# Editing a nanobody against a TfoX/Sxy family protein

The target was a TfoX/Sxy family DNA transformation protein from Actinospicaceae.

Target sequence: MGTVIHGLSIDRAVNIGPVLSARLRSVGIESLEQLKRQGALEVWQLIAEQTPPEECVHTLLALEGAIRATRWTAIDQAERDRLVAAAGLDG

Starting nanobody (VHH), numbered sequentially along the chain: QVQLQESGGGLVQAGGSLRLSCAASGSISDALAVGWYRQAPGKQREFVAISFRDFENYAGSVKGRFTISRDNAKNTVYLQMNSLEPEDTAVYYCNVKQGGRDYWGQGTQVTVSA

Computed backbone of the complex, before any changes:
């Protein structure tokens, strides 16, 4: 079991591929530490317009998973549902 | 809809300061975020600064030297640029995220001479 390092470059964080990394950098999020300080919902709001509608739920969950250092599919279903509802994406 | 007009650019020597202004044609008090971007010749537009609620962030290359602010009563966004370097030379664009849309200004040229 590895130690999560908060100062990781954002493109090395779990769940964050090149496209999501570029969107995050375009709003000043360059490291996992910065993402963690701001929170998944807040950062998701900044990049939502850049995000295709069909990717919005996945993007939100990917950010939360990155903060937790886990694949987003490992987040409890109840917690995933709460996040989706908080973002106004339930439906 | 909101129209944005930047001003305050110009020629300045390295180490100098400039303050950019971005005047909005309507209220920006409900904007989700306001920001500044820049584009040097032959390069893609790049992030400079953003203000979102009580969150502010800056590109690494300008952190500590540039400060974003806004005056909602005047519908104006500012960028204070200190300790300017030749690498800061670019056209600077104001951005407002409001009502689910991005609004952009026409840009103002900043040139920093050695």
């Amino acid at each position: 079991m590895g130690t999560v390092i908060h100062g990781l470059s954002i493109d090395r964080a779990v769940n964050i591929g090149p496209v999501l990394s570029a969107r995050l950098r375009s709003v000043g999020i360059e490291s996992l530490e910065q993402l963690k300080r701001q929170g998944a919902l807040e950062v998701w709001q900044l990049i939502a317009e850049q995000t295709p509608p069909e990717e919005c739920v996945h993007t939100l969950l990917a950010l939360e998973g990155a903060i937790r250092a886990t694949r987003w599919t490992a987040i409890d279903q109840a917690e995933r549902d709460r996040l989706v509802a908080a973002a106004g994406l339930d439906g | 809809q909101v129209q944005l007009q930047e001003s305050g650019g110009g020629l300045v020597q390295a180490g100098g300061s400039l303050r950019l202004s971005c005047a909005a044609s309507g209220s920006i008090s409900d904007a989700l975020a306001v920001g500044w971007y820049r584009q040097a010749p032959g390069k893609q537009r790049e992030f400079v600064a953003i203000s979102f609620r009580d969150f502010e962030n800056y590109a690494g290359s300008v952190k500590g030297r540039f400060t974003i602010s806004r005056d909602n009563a005047k519908n104006t966004v500012y960028l204070q640029m200190n300790s300017l370097e030749p690498e800061d030379t670019a056209v600077y664009y104001c951005n407002v995220k409001q009502g689910g849309r991005d609004y952009w200004g026409q840009g103002t040229q900043v040139t920093v001479s050695a």

Every structure and every verdict on binding here was computed, and none was measured in an experiment.

## The hydrophobic side chains of CDR2

The first step, Ile50Val in the binder's CDR2, ranked far lower than the starting design. Ile50 had rested against target Val27, and with valine the nanobody could no longer be placed reliably on the target. Valine is just one carbon smaller, which suggests that this hydrophobic contact depended on the full reach of isoleucine.

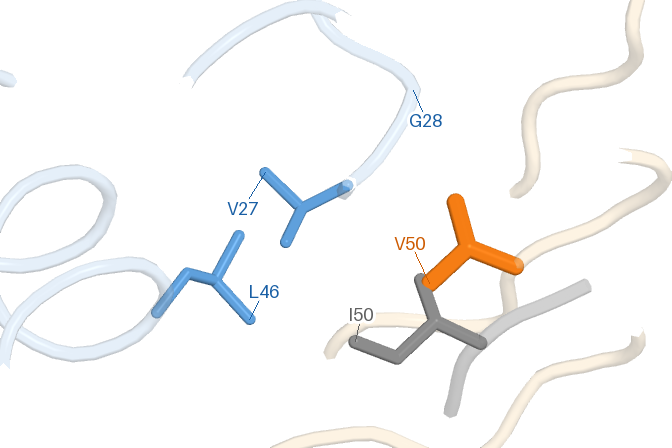
Ile50Val near target Val27, Gly28 and Leu46, with the old side chain in gray, the new one in orange and target residues in blue. Each close-up shows one of several predicted models, with close polar atoms joined by dashes; the description keeps to bonds found in a majority of the models.

Phe52Met, also in CDR2, left the ranking about where it was and was not kept. Phe52 had lain against target Glu42 and Leu46, while methionine held on to Leu46 and met Gln38 in place of Glu42. A flexible nonpolar chain could apparently stand in for the aromatic ring.

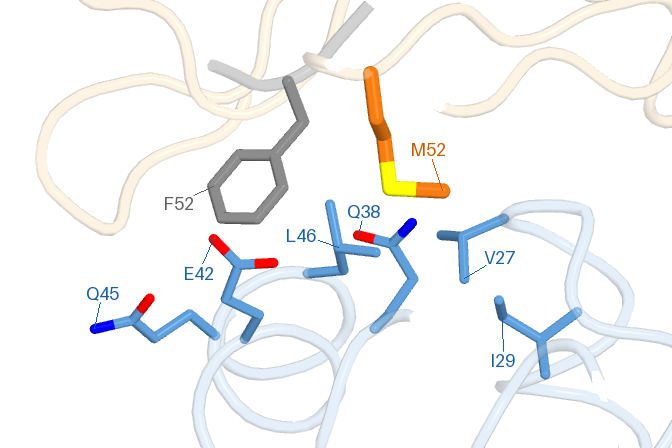
Phe52Met among target Val27, Ile29, Gln38, Glu42, Gln45 and Leu46.

The next step combined Ile50Met and Phe55Trp in CDR2 with Gly100Pro and Asp102Leu in CDR3, and was predicted to impair binding severely. In the running best, Ile50 met target Val27, Phe55 lay against target Ile29 and Gln38, and both CDR3 residues sat by target Glu49. The variant had no trustworthy binding mode, and the loss could not be assigned to any one edit.

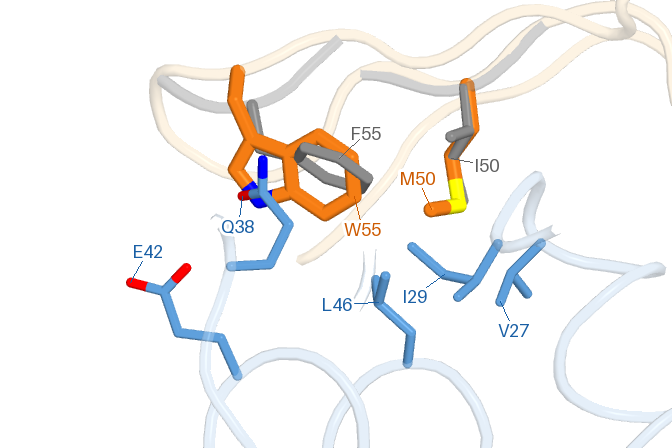
Phe55Trp and Ile50Met, with the variant laid onto the earlier design's pose, beside target Val27, Ile29, Gln38, Glu42 and Leu46.

Arg53Tyr in CDR2 and Arg101Tyr in CDR3 were together computed to be strongly unfavorable. Arg53 had formed a hydrogen bond with target Gln45, whereas Arg101 only grazed target Glu49. With the tyrosines, the modelled complex became uncertain. Losing that bond, or losing positive charge near the target's glutamates, may have been responsible.

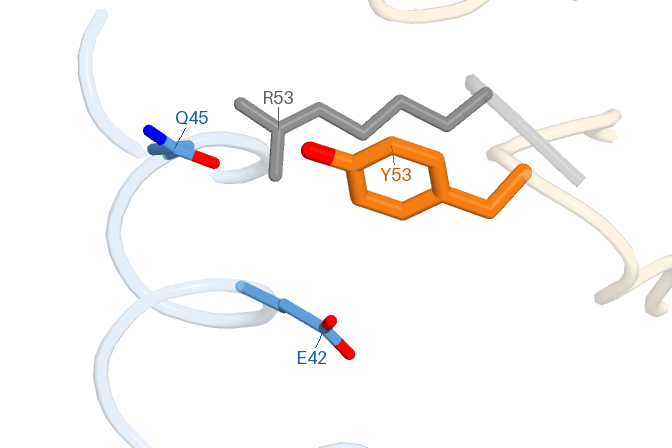
Arg53Tyr beside target Glu42 and Gln45.

Phe52Asp ranked far below the running best. The phenylalanine's contacts with target Glu42 and Leu46 gave way to a complex too uncertain to interpret. Aspartate would bring a negative charge close to the glutamate and offer the leucine little nonpolar surface. Since methionine had been tolerated, hydrophobic character was probably what this position needed.

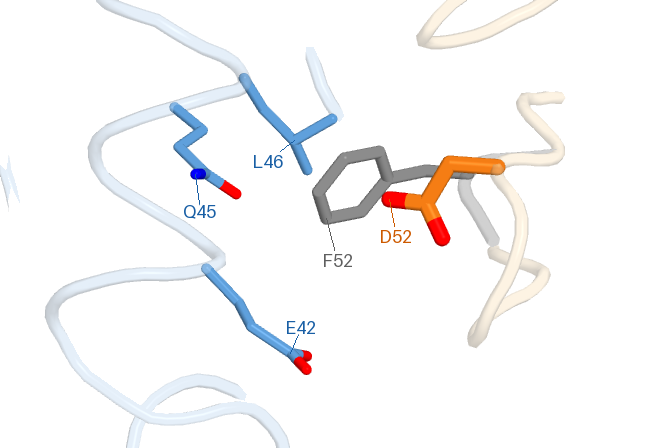
Phe52Asp, with the variant superimposed on the earlier design's pose, near target Glu42, Gln45 and Leu46.

Further along CDR2, Asn57Tyr was predicted to be very harmful. Asn57 had nestled against Gly28, in a target loop, and hydrogen-bonded to its backbone. No dependable pose emerged with tyrosine. Glycine leaves the main chain accessible to a short amide, and a long, rigid ring probably could not reproduce that close fit.

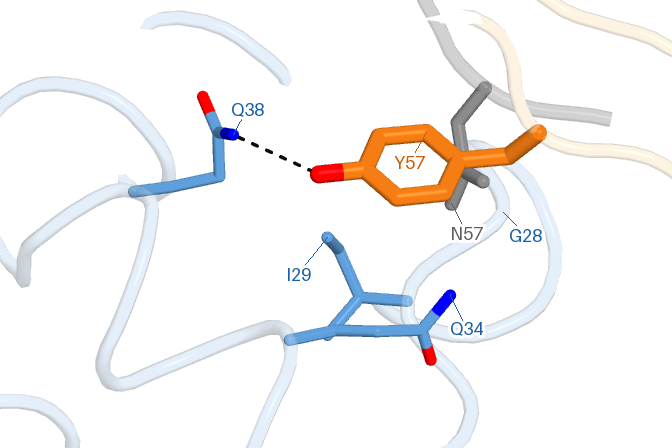
Asn57Tyr with target Gly28, Ile29, Gln34 and Gln38.

## CDR1 and CDR3 along the target helix

Leu32Pro, in CDR1, lowered the ranking sharply. Leu32 had leaned on Gln45 in a target helix, and the proline variant found no convincing placement. Proline both shortens the side chain's reach and restricts the backbone, so either a lost contact or a reshaped loop could have been the cause.

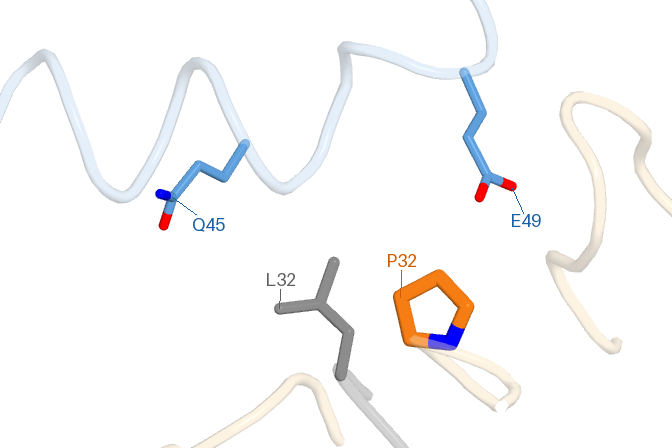
Leu32Pro near target Gln45 and Glu49.

Pairing Ala33Gln in CDR1 with Lys97Arg in CDR3 was computed to be highly unfavorable. Both original residues had brushed target Leu46, and after the edits the binder's position was in doubt. Larger polar groups may have crowded that hydrophobic side chain, although neither edit was tested alone.

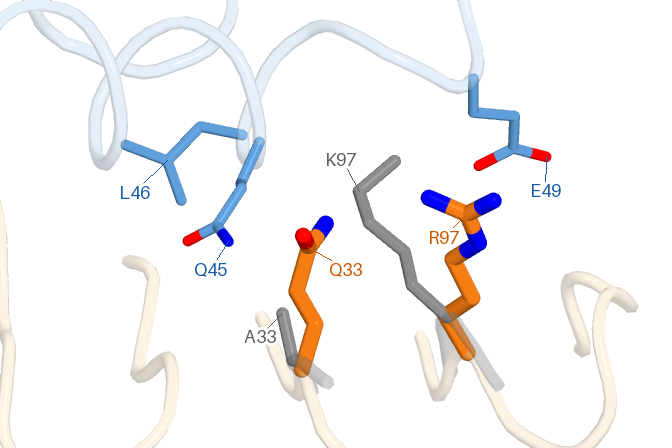
Lys97Arg and Ala33Gln beside target Gln45, Leu46 and Glu49.

Lys97Trp with Gly100Asn, both in CDR3, was predicted to weaken binding greatly. Lys97 had made only light contact with target Leu46, as had Gly100 with target Glu49, yet the variant could not be docked with any certainty. Those faint contacts did not explain so large a drop. Both replacements tried at position 97 were bulkier than lysine, which could indicate limited room, but each came with another edit.

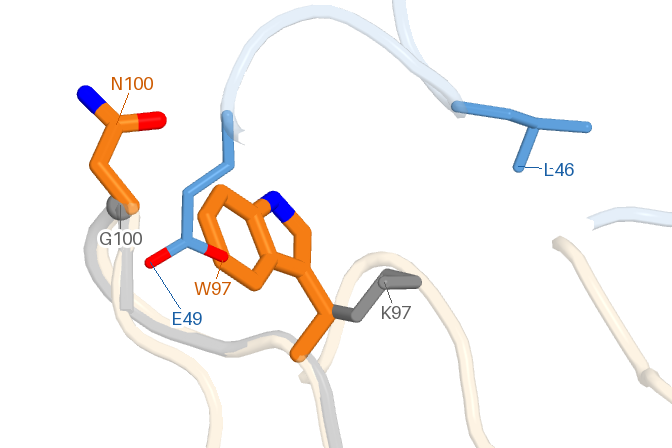
Lys97Trp and Gly100Asn, with the variant overlaid on the earlier design's pose, near target Leu46 and Glu49.

## The rim of the interface

Arg101Lys in CDR3 was predicted to be harmless, but brought no gain and was not carried forward. Lysine skimmed target Glu49 just as arginine had. The positive charge was preserved, and so marginal a contact apparently had no special need for arginine's guanidinium group.

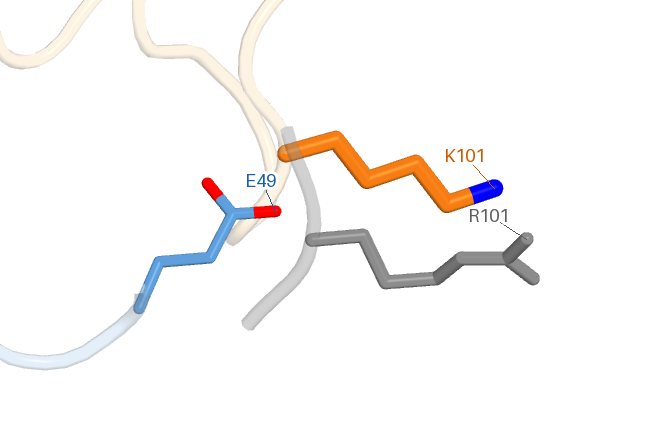
Arg101Lys next to target Glu49.

A step spanning all the CDRs, with Asp30Ser, Asp54Ser, Gln98Glu and Gly99Ala, ranked about level with the running best. None of these binder positions held a persistent contact with the target before or after, which probably explains why even changes of charge mattered so little. The starting design remained the running best.

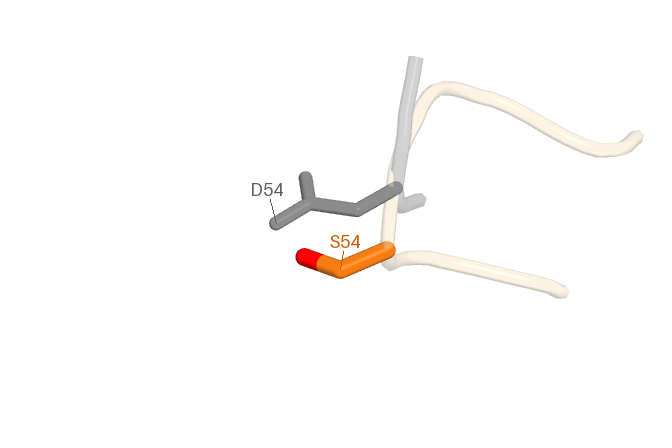
Asp54Ser, with no target residue close enough to be drawn.

## Where CDR3 and CDR2 meet the target helices

Gly100Thr in CDR3 ranked higher and became the running best. Where glycine had scarcely reached target Glu49, threonine settled against target Trp44 and Ala48. Elsewhere, binder Asn57 gained a hydrogen bond to target Glu30.

Threonine's small, branched side chain carries a methyl group suited to such a nonpolar patch, and it may also have steadied the loop. Proline and asparagine had appeared here only alongside other edits, so their own effects remained unknown.

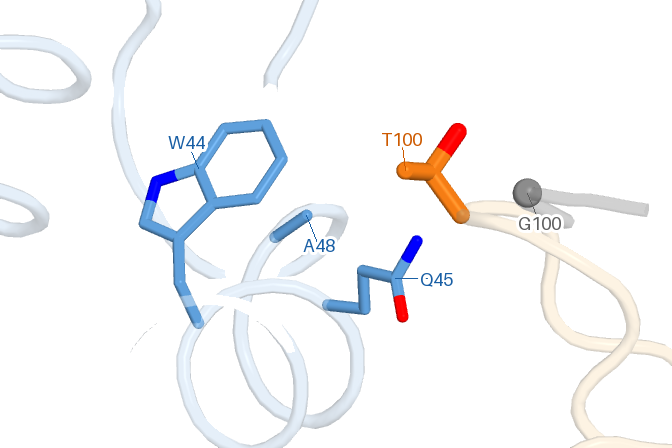
Gly100Thr, with the old binder laid onto the new pose, beside target Trp44, Gln45 and Ala48.

On that background, Phe52Leu and Phe55Trp in CDR2 were predicted to improve binding, and both were kept. In the threonine-bearing design, Phe52 had touched target Gln38, Glu42 and Leu46, of which leucine retained only Leu46. Phe55 had lain against target Gly28, Ile29 and Gln34, while tryptophan covered Ile29, Gln34 and Arg37 and hydrogen-bonded to Gln38.

The surroundings shifted too. Binder Leu32 reached target Glu42, binder Thr100 reached target Gln45, and the backbone of binder Asp54 formed a hydrogen bond with target Arg37, while binder Phe47 lost contact with target Val27.

Tryptophan offers a broader face than phenylalanine, plus a ring NH that can donate a hydrogen bond, and the smaller leucine may have made room for it. The credit belonged to the pair, however. Phe55Trp had also been part of a much lower-ranked combination, a reminder that a group's result says little about each member.

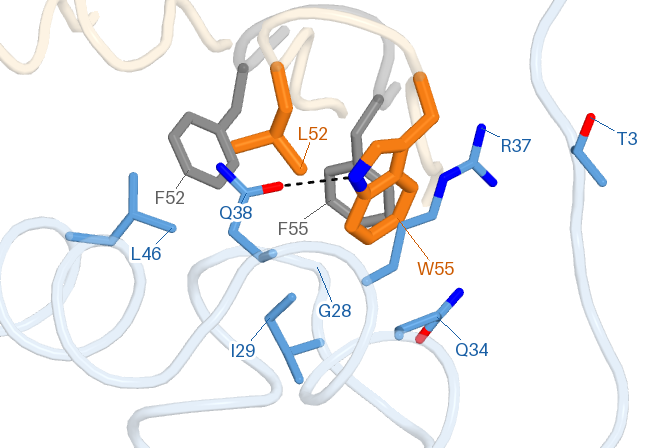
Phe55Trp and Phe52Leu among target residues including Ile29, Gln34, Arg37, Gln38 and Leu46.

Next came Tyr58Ala in CDR2 with Gln98Arg, Gly99Ser and Asp102His in CDR3, a set that was computed to be favorable and became the running best. Asp102 had contacted target Glu49 and bonded to it through its own backbone, at the price of holding like charges together. Histidine lay against target Leu46 and Glu49 and hydrogen-bonded to the backbone of target Gln45. Binder Ser99 turned glycine's glancing contact with Gln45 into a hydrogen bond.

Ala58 only just reached target Glu30, where tyrosine had made no lasting contact, and position 98 stayed clear of the target. In the binder's framework, Trp104 gained a hydrogen bond to target Glu49, and Phe47 recovered its contact with target Val27. Relief of charge repulsion and the new hydrogen bonds were plausible reasons for the gain, though no edit was isolated.

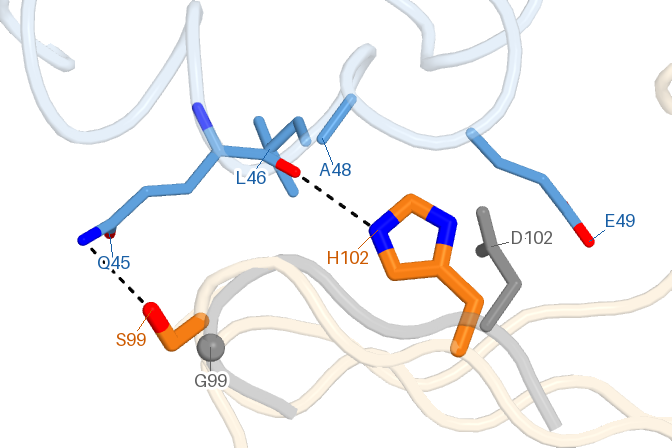
Asp102His and Gly99Ser alongside target Gln45, Leu46, Ala48 and Glu49.

## Around target Gln45

Ser99Gln in CDR3 ranked lower, so serine stayed. Glutamine still touched target Gln45, but the hydrogen bond was gone. Both side chains are polar, so geometry was the likely difference: serine holds its hydroxyl near the backbone, while the longer glutamine may have overshot its partner.

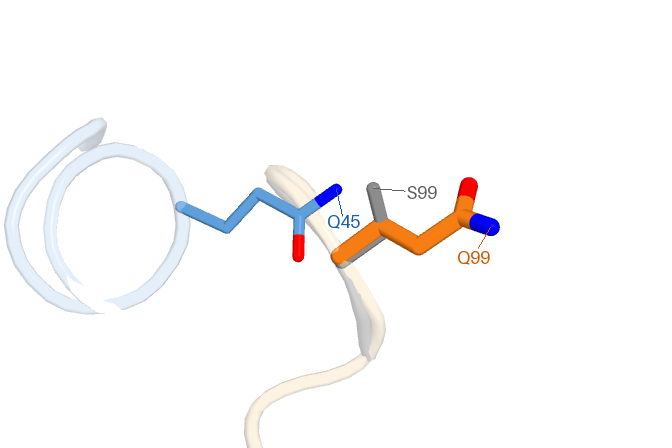
Ser99Gln next to target Gln45.

Leu32His in CDR1 together with Ala58Phe in CDR2 was predicted to impair binding heavily, and neither was kept. Leu32 had stretched across target Glu42, Gln45 and Leu46, whereas histidine made no stable contact. Phe58, like alanine, merely grazed target Glu30.

Binder Trp55 lost its contact with target Arg37 and exchanged its hydrogen bond to target Gln38 for simple packing. Binder Asn57 lost its bond to target Glu30, although His102 gained one to target Glu49. The missing leucine contacts offered the most direct explanation, but the phenylalanine could also have disturbed its CDR2 neighbors.

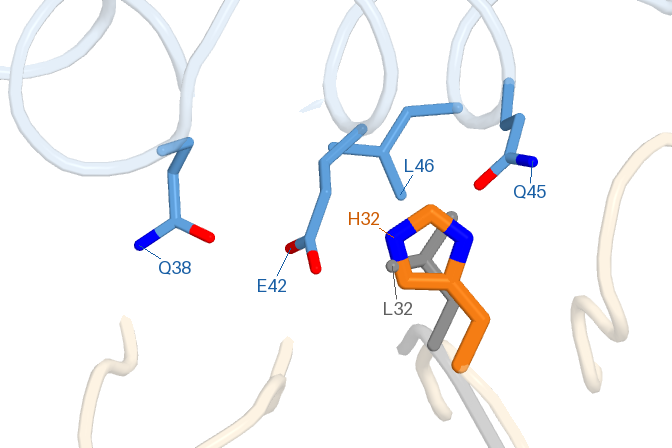
Leu32His near target Gln38, Glu42, Gln45 and Leu46.

## The whole interface

The best design overall carried Phe52Leu, Phe55Trp, Tyr58Ala, Gln98Arg, Gly99Ser, Gly100Thr and Asp102His. It ranked far higher than the start, and its interface was predicted with confidence.

Final sequence: QVQLQESGGGLVQAGGSLRLSCAASGSISDALAVGWYRQAPGKQREFVAISLRDWENAAGSVKGRFTISRDNAKNTVYLQMNSLEPEDTAVYYCNVKRSTRHYWGQGTQVTVSA

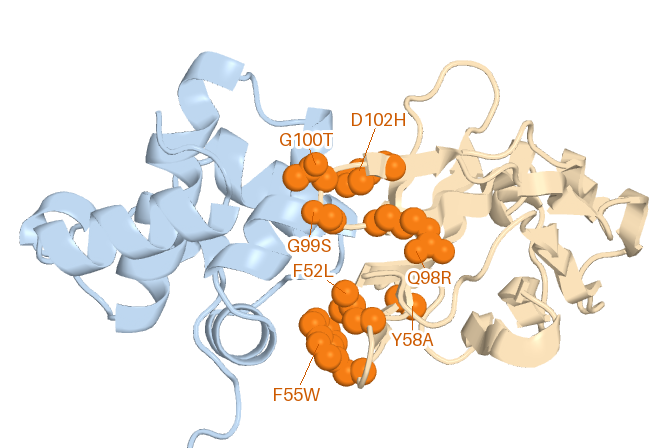
The whole final complex, with the target in pale blue, the binder in pale orange and the side chains that differ from the start as orange spheres.

The predictions favored a hydrophobic center, with binder Ile50 on target Val27, binder Leu32 along target Glu42, Gln45 and Leu46, and a nonpolar residue at position 52 facing Leu46. Alongside Leu52, they favored tryptophan at 55, spanning target Ile29, Gln34 and Arg37 and bonding to Gln38. The framework took part as well, with Phe47 covering target Ser26 to Gly28 and Tyr37 bonding to the Ser26 backbone.

Around that center, they preferred compact side chains on the binder: Asn57 for the backbone of target Gly28, Ser99 for target Gln45, and Thr100 for target Trp44 and Ala48. In the best model, binder His102 and Trp104 met target Glu49, while binder Arg53 and Lys63 formed salt bridges with target Glu42 and Glu30, respectively.

Single edits argued against shortening binder Ile50, or placing aspartate at 52, proline at 32, tyrosine at 57 or glutamine at 99. Combined edits suggested, less firmly, keeping binder Arg53, avoiding extra bulk at positions 33 and 97, and holding negative charge away from target Glu49.